How does an antibody grip a surface that mixes charges, exposed backbone and a few greasy side chains? The site on this VWA-like domain-containing protein from Geobacter sp. SVR is built largely from loops and offers all three. Covering it displaces water, so a binder must supply new partners for the polar groups while fitting closely around the nonpolar ones.

Target sequence: MREHRRFGHDTPGIRKRKRLNLLVGVDVSDSTNIVAVREAFAAELMQVARGRDAAITVLYANSRIQHIESFKGSAGVVQRYDGGGFTDLRPVFDYARTMHPLPAAVIYLTDGIGPAPEQMEFPTLWVLTVEGGKPVPWGLELRLDV

Starting antibody Fv: VH: EVQLQESGPSLVKPSQTLSLTCSVTGDSIIRGIWSWIRKFPGNKLEYMGYIRGKRRIYYHPSLKSRISITRDTSKNQYYLQLNSVTTEDTATYYCARFPPGYWGQGTSVTVSS VL: DIVLTQSPATLSVTPGDSVSLSCRASQSVGSMLHWYQQKSHESPRLLIKYATTSISGIPSRFSGSGSGTDFTLSINSVETEDFGMYFCQQFIDNSSTFGGGTKLEIK

In silico complex, binder last:
């Protein structure tokens, strides 16, 4: 197995080789497990990644990380995941600290009900359900209209 | 200040449906985890289930075939229905919100002929 | 189902004593555990949330410790108002269960 990316398939001389590395949290504790919500979230991820070469790691979490998916280029559709249960928002951020390279940002779809870190070193966008609220004073907020 | 108050019958006959209301004041039920919990004679607590958001529901597996939890946001109330009750359903029933775990005063329900 | 085992079942103490109440989970619940006090004819009162986090309005003599499977509620210098039942509750994943309780009573 000796097929390498160095086999001349990269586009030489392009300064935009640095990939945007995003960590996406999806709260699967039931409040976000609606097709319209997931489709609206996927559309917002596409906007964040517009014009960029992005690597996206998606963590589906309730009180624990239940499933991990990875995407490159344009964001895939965030799938329905039958998780349910209670929420702990902290494991997603603990995972972020273990990533190599570290994520440029964390984007978290949630209703905001659960414990969250008191402080955070990663730029964070809280993507909130229509009935949700930001769990902490830090980070940016984007409210879905569905 | 958030307050929860259970209401409903104190006596229900076997095979009937137990229906309870939780009235909430001091905050909207639109956000939060709105639970039903019961305490049996002998101080054993059982988490029956919750409603979270519009229609997100959890039920304890032992009750799944006969429990229903619903809400009415215009009245700021949520409800418990427990079908086909037996004397083993005799308990004090509480409504509660998480986080941080606000509880109602509880309502005693006896299932008896 | 995750079983929470509380011990001892009954703890008899004199006011002024310091005590520890145990809650053990049959599998890890991380920090997703609450402690409650319930006195006769009252609803449960939240003492400690998420295993260790204090609650505004709860006396500082109450503290919680532990994570995973082993949890402790500590009461430093028990007062007469502290007698009653104590319960732990877990809420990991998509279930929630309570321990059987510890009765704290006057010696």
């Amino acid at each position: 197995m000796r097929e390498h990316r160095r086999f001349g398939h990269d586009t030489p001389g392009i300064r935009k080789r640095k990939r945007l590395n995003l960590l996406v949290g999806v709260d699967v504790s039931d409040s976000t497990n609606i097709v319209a919500v997931r489709e609206a979230f996927a559309a917002e991820l596409m906007q964040v990644a517009r014009g960029r070469d992005a690597a996206i790691t998606v963590l589906y979490a309730n009180s624990r990380i239940q499933h991990i998916e990875s995407f490159k280029g344009s964001a895939g559709v965030v799938q329905r995941y039958d998780g349910g249960g209670f929420t702990d928002l902290r494991p997603v951020f603990d995972y972020a600290r273990t990533m190599h390279p570290l994520p440029a940002a964390v984007i978290y779809l949630t209703d905001g009900i659960g414990p969250a870190p008191e402080q955070m070193e990663f730029p964070t966008l809280w993507v909130l359900t229509v009935e949700g609220g930001k769990p902490v004073p830090w980070g940016l907020e984007l409210r879905l209209d569905v | 200040e958030v307050q929860l108050q259970e209401s409903g019958p104190s006596l229900v006959k076997p095979s009937q449906t137990l229906s309870l209301t939780c009235s909430v004041t001091g905050d909207s039920i639109i956000r939060g985890i709105w639970s039903w919990i019961r305490k049996f004679p002998g101080n054993k607590l059982e988490y029956m289930g919750y409603i979270r958001g519009k229609r997100r529901i959890y039920y304890h597996p032992s009750l799944k075939s006969r429990i229903s939890i619903t809400r009415d946001t215009s009245k700021n109330q949520y409800y418990l229905q427990l079908n086909s009750v037996t004397t083993e359903d005799t308990a004090t029933y509480y409504c509660a919100r998480f986080p941080p775990g606000y509880w109602g005063q509880g309502t005693s329900v006896t299932v008896s002929s | 189902d995750i079983v929470l085992t509380q011990s001892p079942a009954t703890l008899s103490v004199t006011p002024g004593d310091s005590v520890s109440l145990s809650c053990r989970a049959s599998q890890s619940v991380g920090s997703m555990l609450h402690w409650y006090q319930q006195k006769s004819h009252e609803s449960p009162r939240l003492l400690i949330k998420y295993a260790t986090t204090s609650i505004s309005g709860i006396p500082s003599r109450f503290s919680g410790s532990g994570s995973g499977t082993d949890f402790t509620l500590s009461i430093n210098s028990v007062e007469t108002e502290d007698f009653g039942m104590y319960f732990c509750q877990q809420f990991i994943d998509n279930s929630s269960t309570f321990g059987g309780g510890t009765k704290l009573e006057i010696k």

Binder residues are labelled heavy or light, and numbering runs sequentially along each chain rather than by an antibody convention. All structures and binding effects here are computed predictions, not experimental findings. Each step is compared with the parent sequence, the best design up to that point.

## Step 1: Heavy 52 and light 96

Q: Is this binder improved by heavy R52F + light S96D?

A: It appears not; predicted binding is far worse. In the parent sequence, heavy R52 of CDR-H2 forms salt bridges with target D27 and D111 and hydrogen bonds with target S29, T87 and the I113 backbone. Light S96 rests against target F86. The variant cannot be placed reliably. Phenylalanine cannot make arginine's polar bonds, and aspartate puts a charge beside an aromatic ring, so either could be responsible.

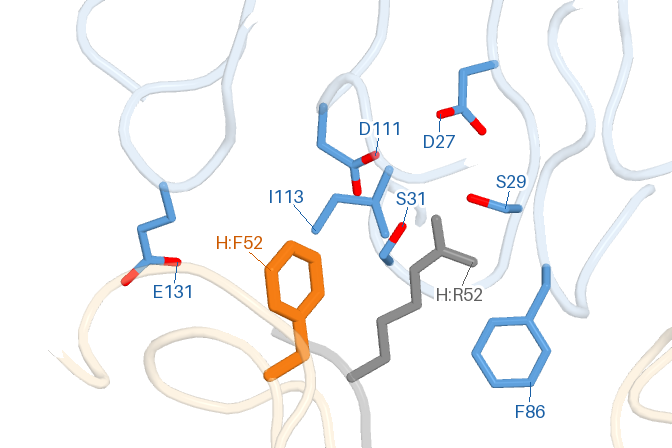
Heavy R52F near target D27 and D111, with the old side chain gray, the new one orange and target residues blue. Here and below, any dashes link polar atoms that lie close in one sampled model; the discussion ignores those that don't recur across predictions.

## Step 2: Heavy 99

Q: Is heavy P99R worth making?

A: Probably not; binding is predicted to fall sharply. This CDR-H3 proline lies against target I113, and with arginine no dependable binding arrangement emerges. A long, charged side chain presumably suits this nonpolar spot poorly, and losing proline may also loosen the loop.

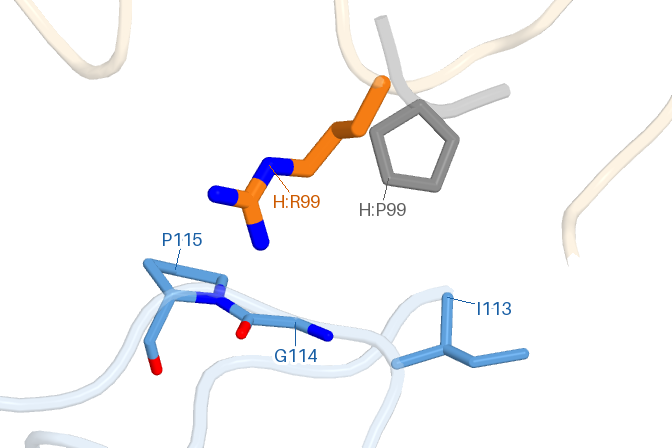
Heavy P99R beside target I113, G114 and P115.

## Step 3: Light 50

Q: Is binding impaired by light Y50R?

A: Yes, the prediction is severe impairment. The CDR-L2 tyrosine sits against target P115, a familiar pairing of aromatic ring and proline. The variant's placement is uncertain, but arginine may both spoil that fit and bring positive charge toward target R90.

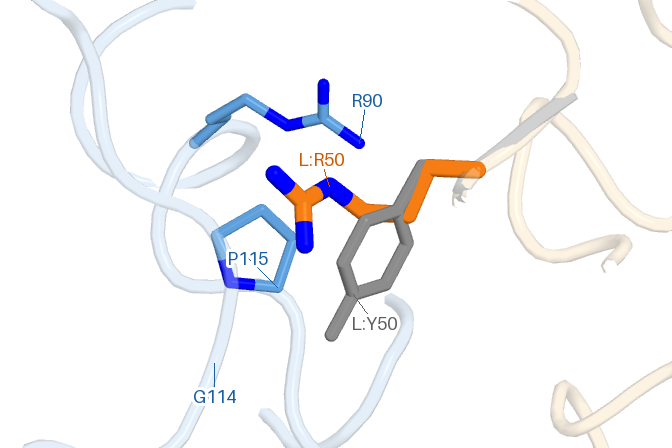
Light Y50R, laid onto the earlier design's pose, with target R90, G114 and P115.

## Step 4: Light 92 and 93

Q: Would passing over light I92F + light D93T mean missing a better binder?

A: No, predicted binding is about the same, and the parent sequence stays. In CDR-L3, phenylalanine covers target S63 and R64 as isoleucine does. Threonine gives up the aspartate's salt bridge to target R64 and its hydrogen bonds to target S63, Q66 and the F86 backbone, and only grazes target G85 and F86. The contacts do not explain why these losses cost so little.

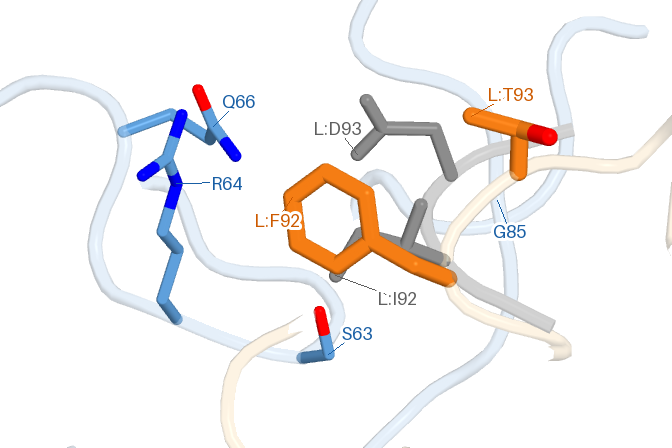
Light I92F + light D93T near target S63, R64 and Q66, with the old binder laid onto the new pose.

## Step 5: Light 94

Q: How does light N94S affect recognition of the target?

A: Predicted recognition improves, and the substitution joins the parent sequence. Asparagine in CDR-L3 presses against target G85, whereas serine lightly brushes target N62 and G83 to G85. Elsewhere, heavy R56 gains a salt bridge to target D27, although heavy R31 and heavy R52 lose hydrogen bonds to target E131 and S29, respectively. A smaller residue beside the glycine loop may let the whole interface settle differently.

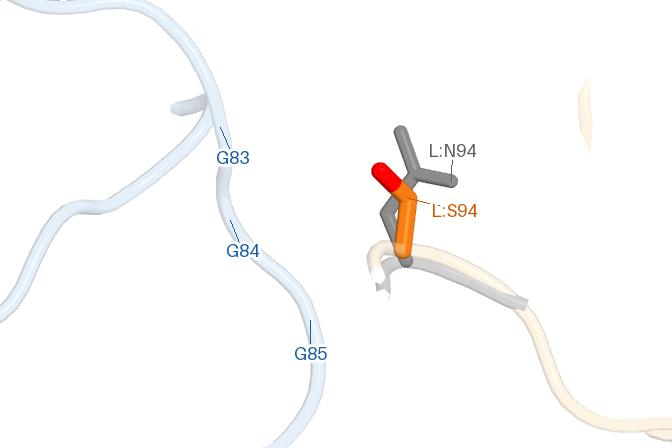
Light N94S beside target G83, G84 and G85.

## Step 6: Heavy 56 and light 91

Q: In short, what is the expected effect of heavy R56S + light F91T?

A: It is expected to enhance binding, and both substitutions are carried forward. Heavy 56 in CDR-H2 trades salt bridges with target D27 and D111 for contact with target D30. Light 91 in CDR-L3 still meets target F86. Light S94 gains a hydrogen bond to the target G85 backbone, while target R64 loses its salt bridge with light D93 and bonds to the light S28 backbone. Heavy R52 already serves target D27 and D111, so a second arginine may be unnecessary, but neither substitution can be credited alone.

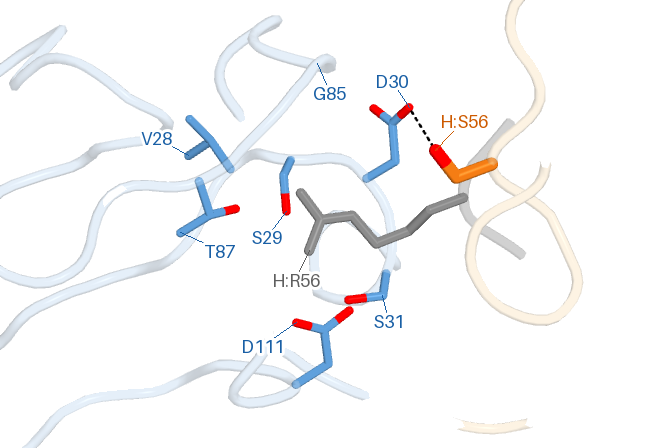
Heavy R56S with target S29, D30, S31 and D111.

## Step 7: Heavy 31 and 99

Q: Is the binder improved by heavy R31H + heavy P99Y?

A: It appears not; modelled binding worsens greatly. Histidine in CDR-H1 keeps the arginine's hydrogen bond to the target E131 backbone but loses that to target G132. Where proline only skims target I113, tyrosine spreads over target F86, I113, G114 and P115. More contact need not mean a better fit. As in step 2, replacing proline may disturb CDR-H3, though histidine could share the cost.

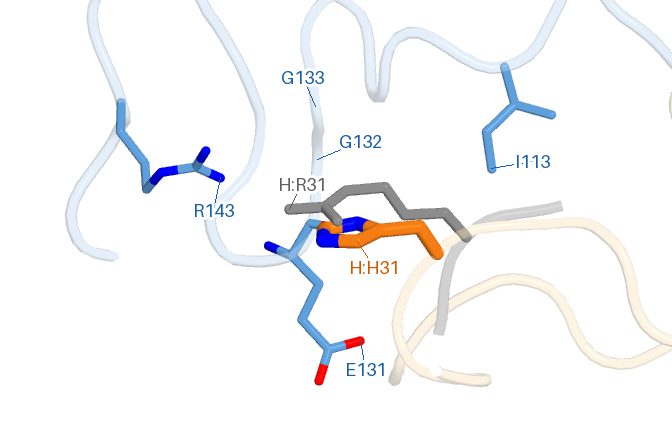
Heavy R31H near target E131, G132, G133 and R143.

## Step 8: Heavy 31 and light 94

Q: What about heavy R31K + light S94Y: is it worth it?

A: Probably not; binding is predicted to fall. Lysine keeps the charge but loses the hydrogen bonds to the backbone of target E131 and G132, leaving a faint contact with target I113. Tyrosine lies against target N62 and G84 but gives up serine's bond to the target G85 backbone. Either loss of backbone bonding could explain the decline.

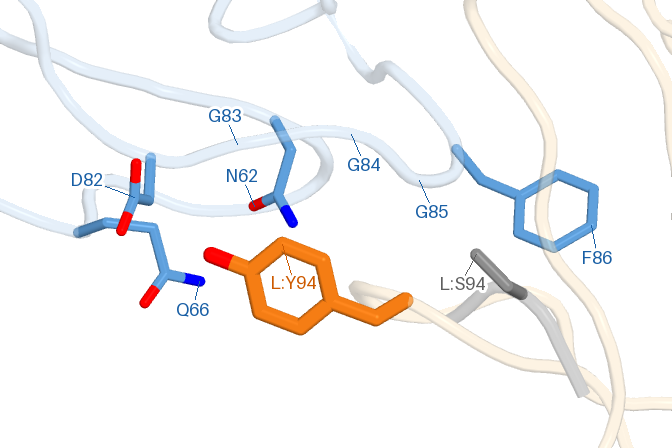
Light S94Y with target N62, G84 and G85.

## Step 9: Heavy 53 and light 50

Q: Is binding impaired by heavy G53D + light Y50R?

A: Yes, predicted binding is heavily impaired. The parent sequence has heavy G53 of CDR-H2 just within reach of target E131, and light Y50 against target P115. The variant yields no trustworthy complex. Aspartate might repel the glutamate, but light Y50R alone is very damaging in step 3, so the aspartate's part is unknown.

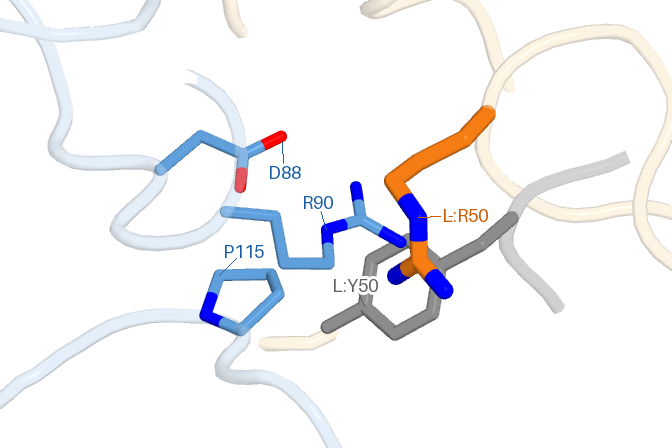
Light Y50R near target D88, R90 and P115.

## Step 10: Heavy 52 and light 50

Q: Would leaving out heavy R52V + light Y50T mean missing a better binder?

A: No; computed binding declines. Valine touches target D30 and S31 but replaces none of the arginine's salt bridges or hydrogen bonds. Heavy R71, in the framework, also loses its salt bridge to target E131. Threonine keeps contact with target P115 and adds a hydrogen bond to target R90, apparently too little to compensate.

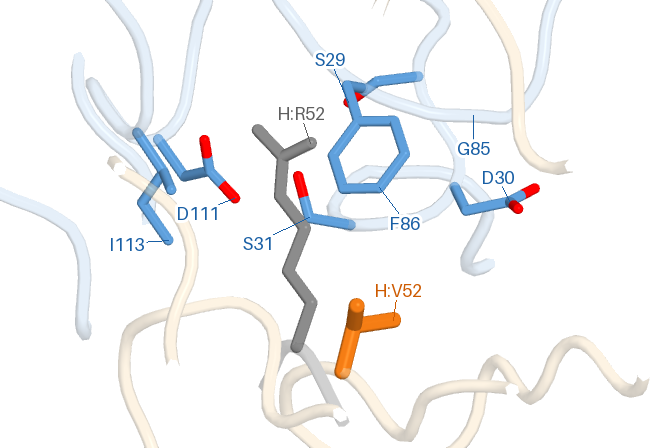
Heavy R52V with target D30, S31 and D111.

## Step 11: Light 50 and 92

Q: What does light Y50H + light I92L do to recognition?

A: Recognition is predicted to suffer. Histidine still meets target P115, while leucine retains contact with target S63 and R64 and adds a hydrogen bond from its own backbone to target S63. These contacts offer no clear reason for the decline.

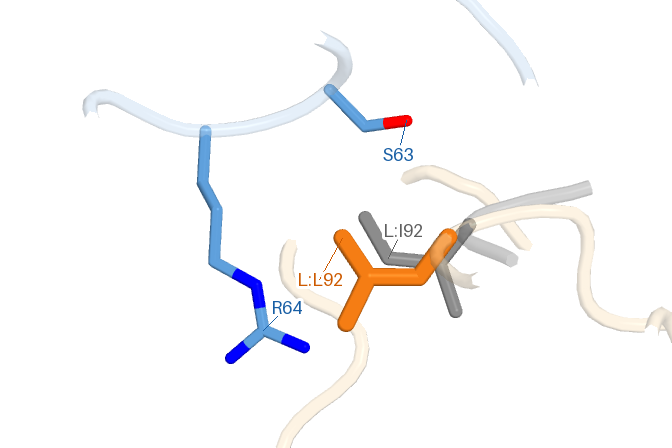
Light I92L beside target S63 and R64.

## Step 12: Heavy 56 and light 28

Q: Briefly, what should we expect from heavy S56V + light S28F?

A: It is expected to diminish binding. Valine extends serine's contact with target D30 to target S31. In CDR-L1, phenylalanine leans on target R64, but the backbone hydrogen bond from light 28 disappears. Heavy R52 and light S94 also lose bonds to the target backbone at I113 and G85. Exchanging hydrogen bonds for nonpolar contact seems a poor trade here, whichever substitution drives it.

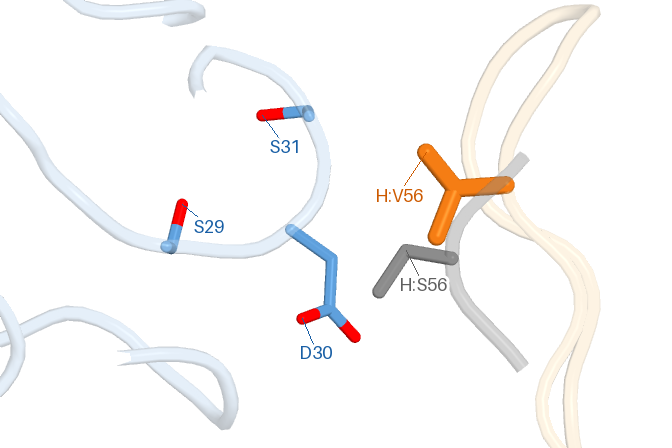
Heavy S56V beside target S29, D30 and S31.

## Step 13: Heavy 52 and light 92

Q: Does heavy R52F + light I92Q improve the binder?

A: It appears not; predicted binding is far weaker. The substitutions remove the arginine that pairs with target D27 and D111 and the isoleucine that covers target S63 and R64. The resulting structure is too uncertain to interpret. The echo of step 1 points toward heavy R52F, although neither step isolates it.

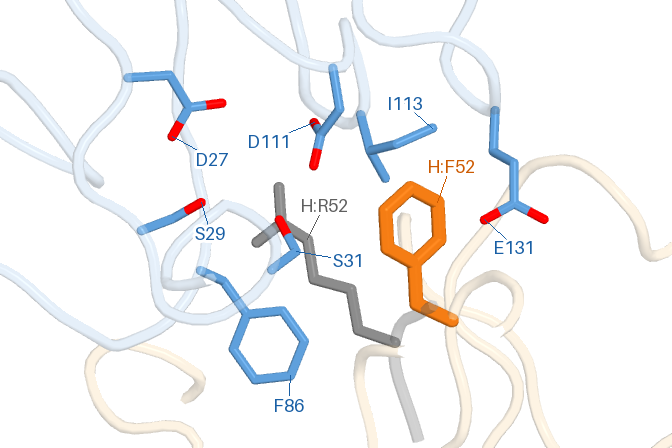
Heavy R52F with target D27, S29, D111 and I113.

## Step 14: Light 50 and 94

Q: Is light Y50L + light S94I worth adopting?

A: Probably not; a drop in binding is predicted. Leucine keeps contact with target P115 and reaches target R90. Isoleucine sits against target G84 and G85 but has no hydroxyl to continue serine's hydrogen bond. This fits a preference for a small polar residue at light 94, though losing the aromatic ring at light 50 may also matter.

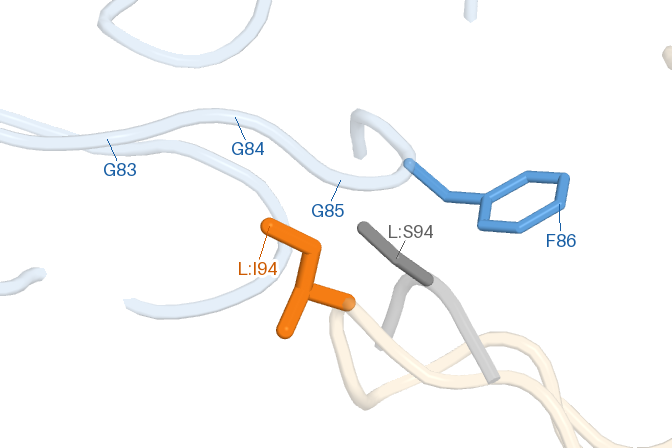
Light S94I near target G83, G84, G85 and F86.

## Step 15: Heavy 57 and light 30

Q: Is binding impaired by heavy I57T + light G30N?

A: Not at all; predicted binding is enhanced, and both substitutions enter the parent sequence. Heavy 57 in CDR-H2 has no persistent target contact before or after. Light 30 in CDR-L1 goes from no steady contact to a glancing one with target S63 and R64. That hardly explains the gain; an indirect effect on either loop's shape is possible.

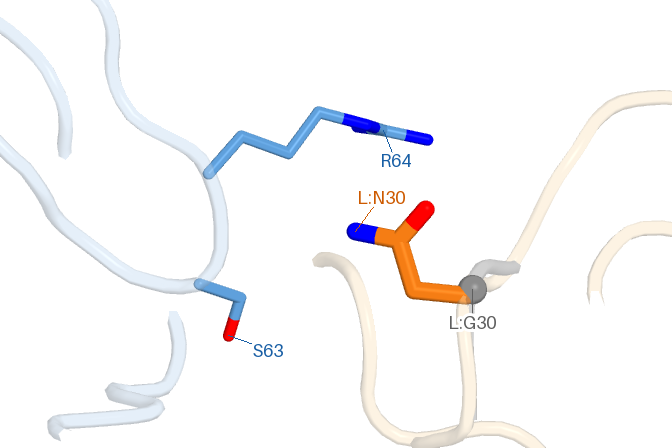
Light G30N beside target S63 and R64.

## Step 16: Heavy 98 and light 28

Q: Would dropping heavy F98I + light S28W mean missing a better binder?

A: No; modelled binding declines steeply. Heavy F98 in CDR-H3 lies against both target F86 and I113, whereas isoleucine scarcely reaches target F86. Tryptophan rests on target R64 without the backbone hydrogen bond, like phenylalanine in step 12. A less complete hydrophobic centre and bulk at light 28 are both plausible causes.

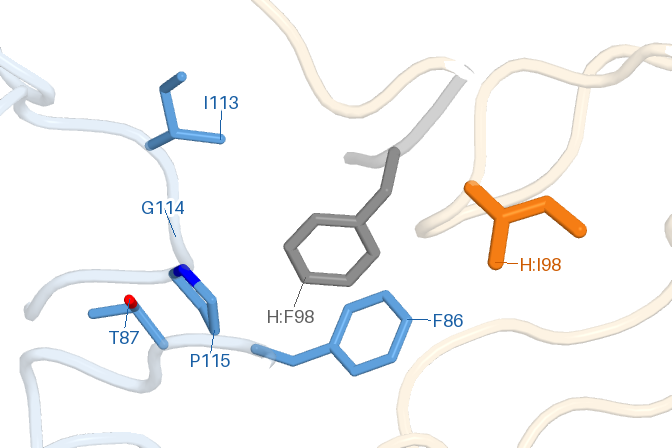
Heavy F98I with target F86, I113 and P115.

## Step 17: Heavy 52

Q: How does heavy R52M affect recognition of the target?

A: Predicted recognition suffers. Methionine settles against target D30 and S31, giving up the salt bridges to target D27 and D111 and the hydrogen bonds to target S29, T87 and the G85 backbone. Because this substitution stands alone, it is the clearest sign that a long, flexible side chain is not enough: the site appears to need arginine's charged, hydrogen-bonding tip.

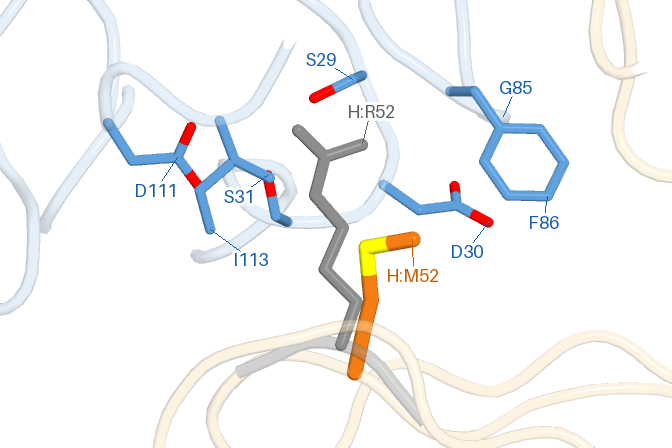
Heavy R52M near target S29, D30, S31 and D111.

## The resulting design

The best design is the parent sequence from step 15, carrying heavy R56S + heavy I57T + light G30N + light F91T + light N94S. It is predicted to bind far better than the starting antibody, and its interface is modelled with confidence.

Final sequence: VH: EVQLQESGPSLVKPSQTLSLTCSVTGDSIIRGIWSWIRKFPGNKLEYMGYIRGKRSTYYHPSLKSRISITRDTSKNQYYLQLNSVTTEDTATYYCARFPPGYWGQGTSVTVSS VL: DIVLTQSPATLSVTPGDSVSLSCRASQSVNSMLHWYQQKSHESPRLLIKYATTSISGIPSRFSGSGSGTDFTLSINSVETEDFGMYFCQQTIDSSSTFGGGTKLEIK

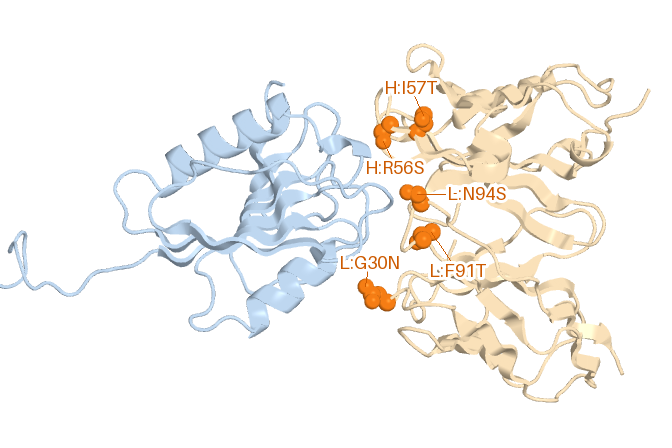
The whole final complex, with the target pale blue, the binder pale orange and side chains that differ from the start as orange spheres.

## What this target wants

The predictions favor arginine at heavy 52, pairing with target D27 and D111 and bonding to their polar neighbours. Beside it, they favor a hydrophobic cover for target F86 and I113, supplied by heavy F98 and heavy I33, with heavy Y50 also against target F86. Further out, heavy R31 bonds to the backbone of target E131 and G132, heavy R71 pairs with target E131, and light Y50 offers its ring to target P115. Heavy I33, heavy Y50 and heavy R71 are never varied, so their roles rest on modelled contacts alone.

Small polar side chains are favored around this core, most clearly serine at light 94 beside the target's glycine loop. Serine at heavy 56 with threonine at light 91, and threonine at heavy 57 with asparagine at light 30, are supported only as pairs.

The predictions argue against nonpolar replacements at heavy 52, arginine at light 50 and large residues in place of heavy P99. With less certainty, since the evidence comes from paired substitutions, they also discourage replacing heavy R31 or heavy F98 and adding bulk at light 28 or light 94. Overall, they favor keeping well-placed polar bonds over simply touching more of the target.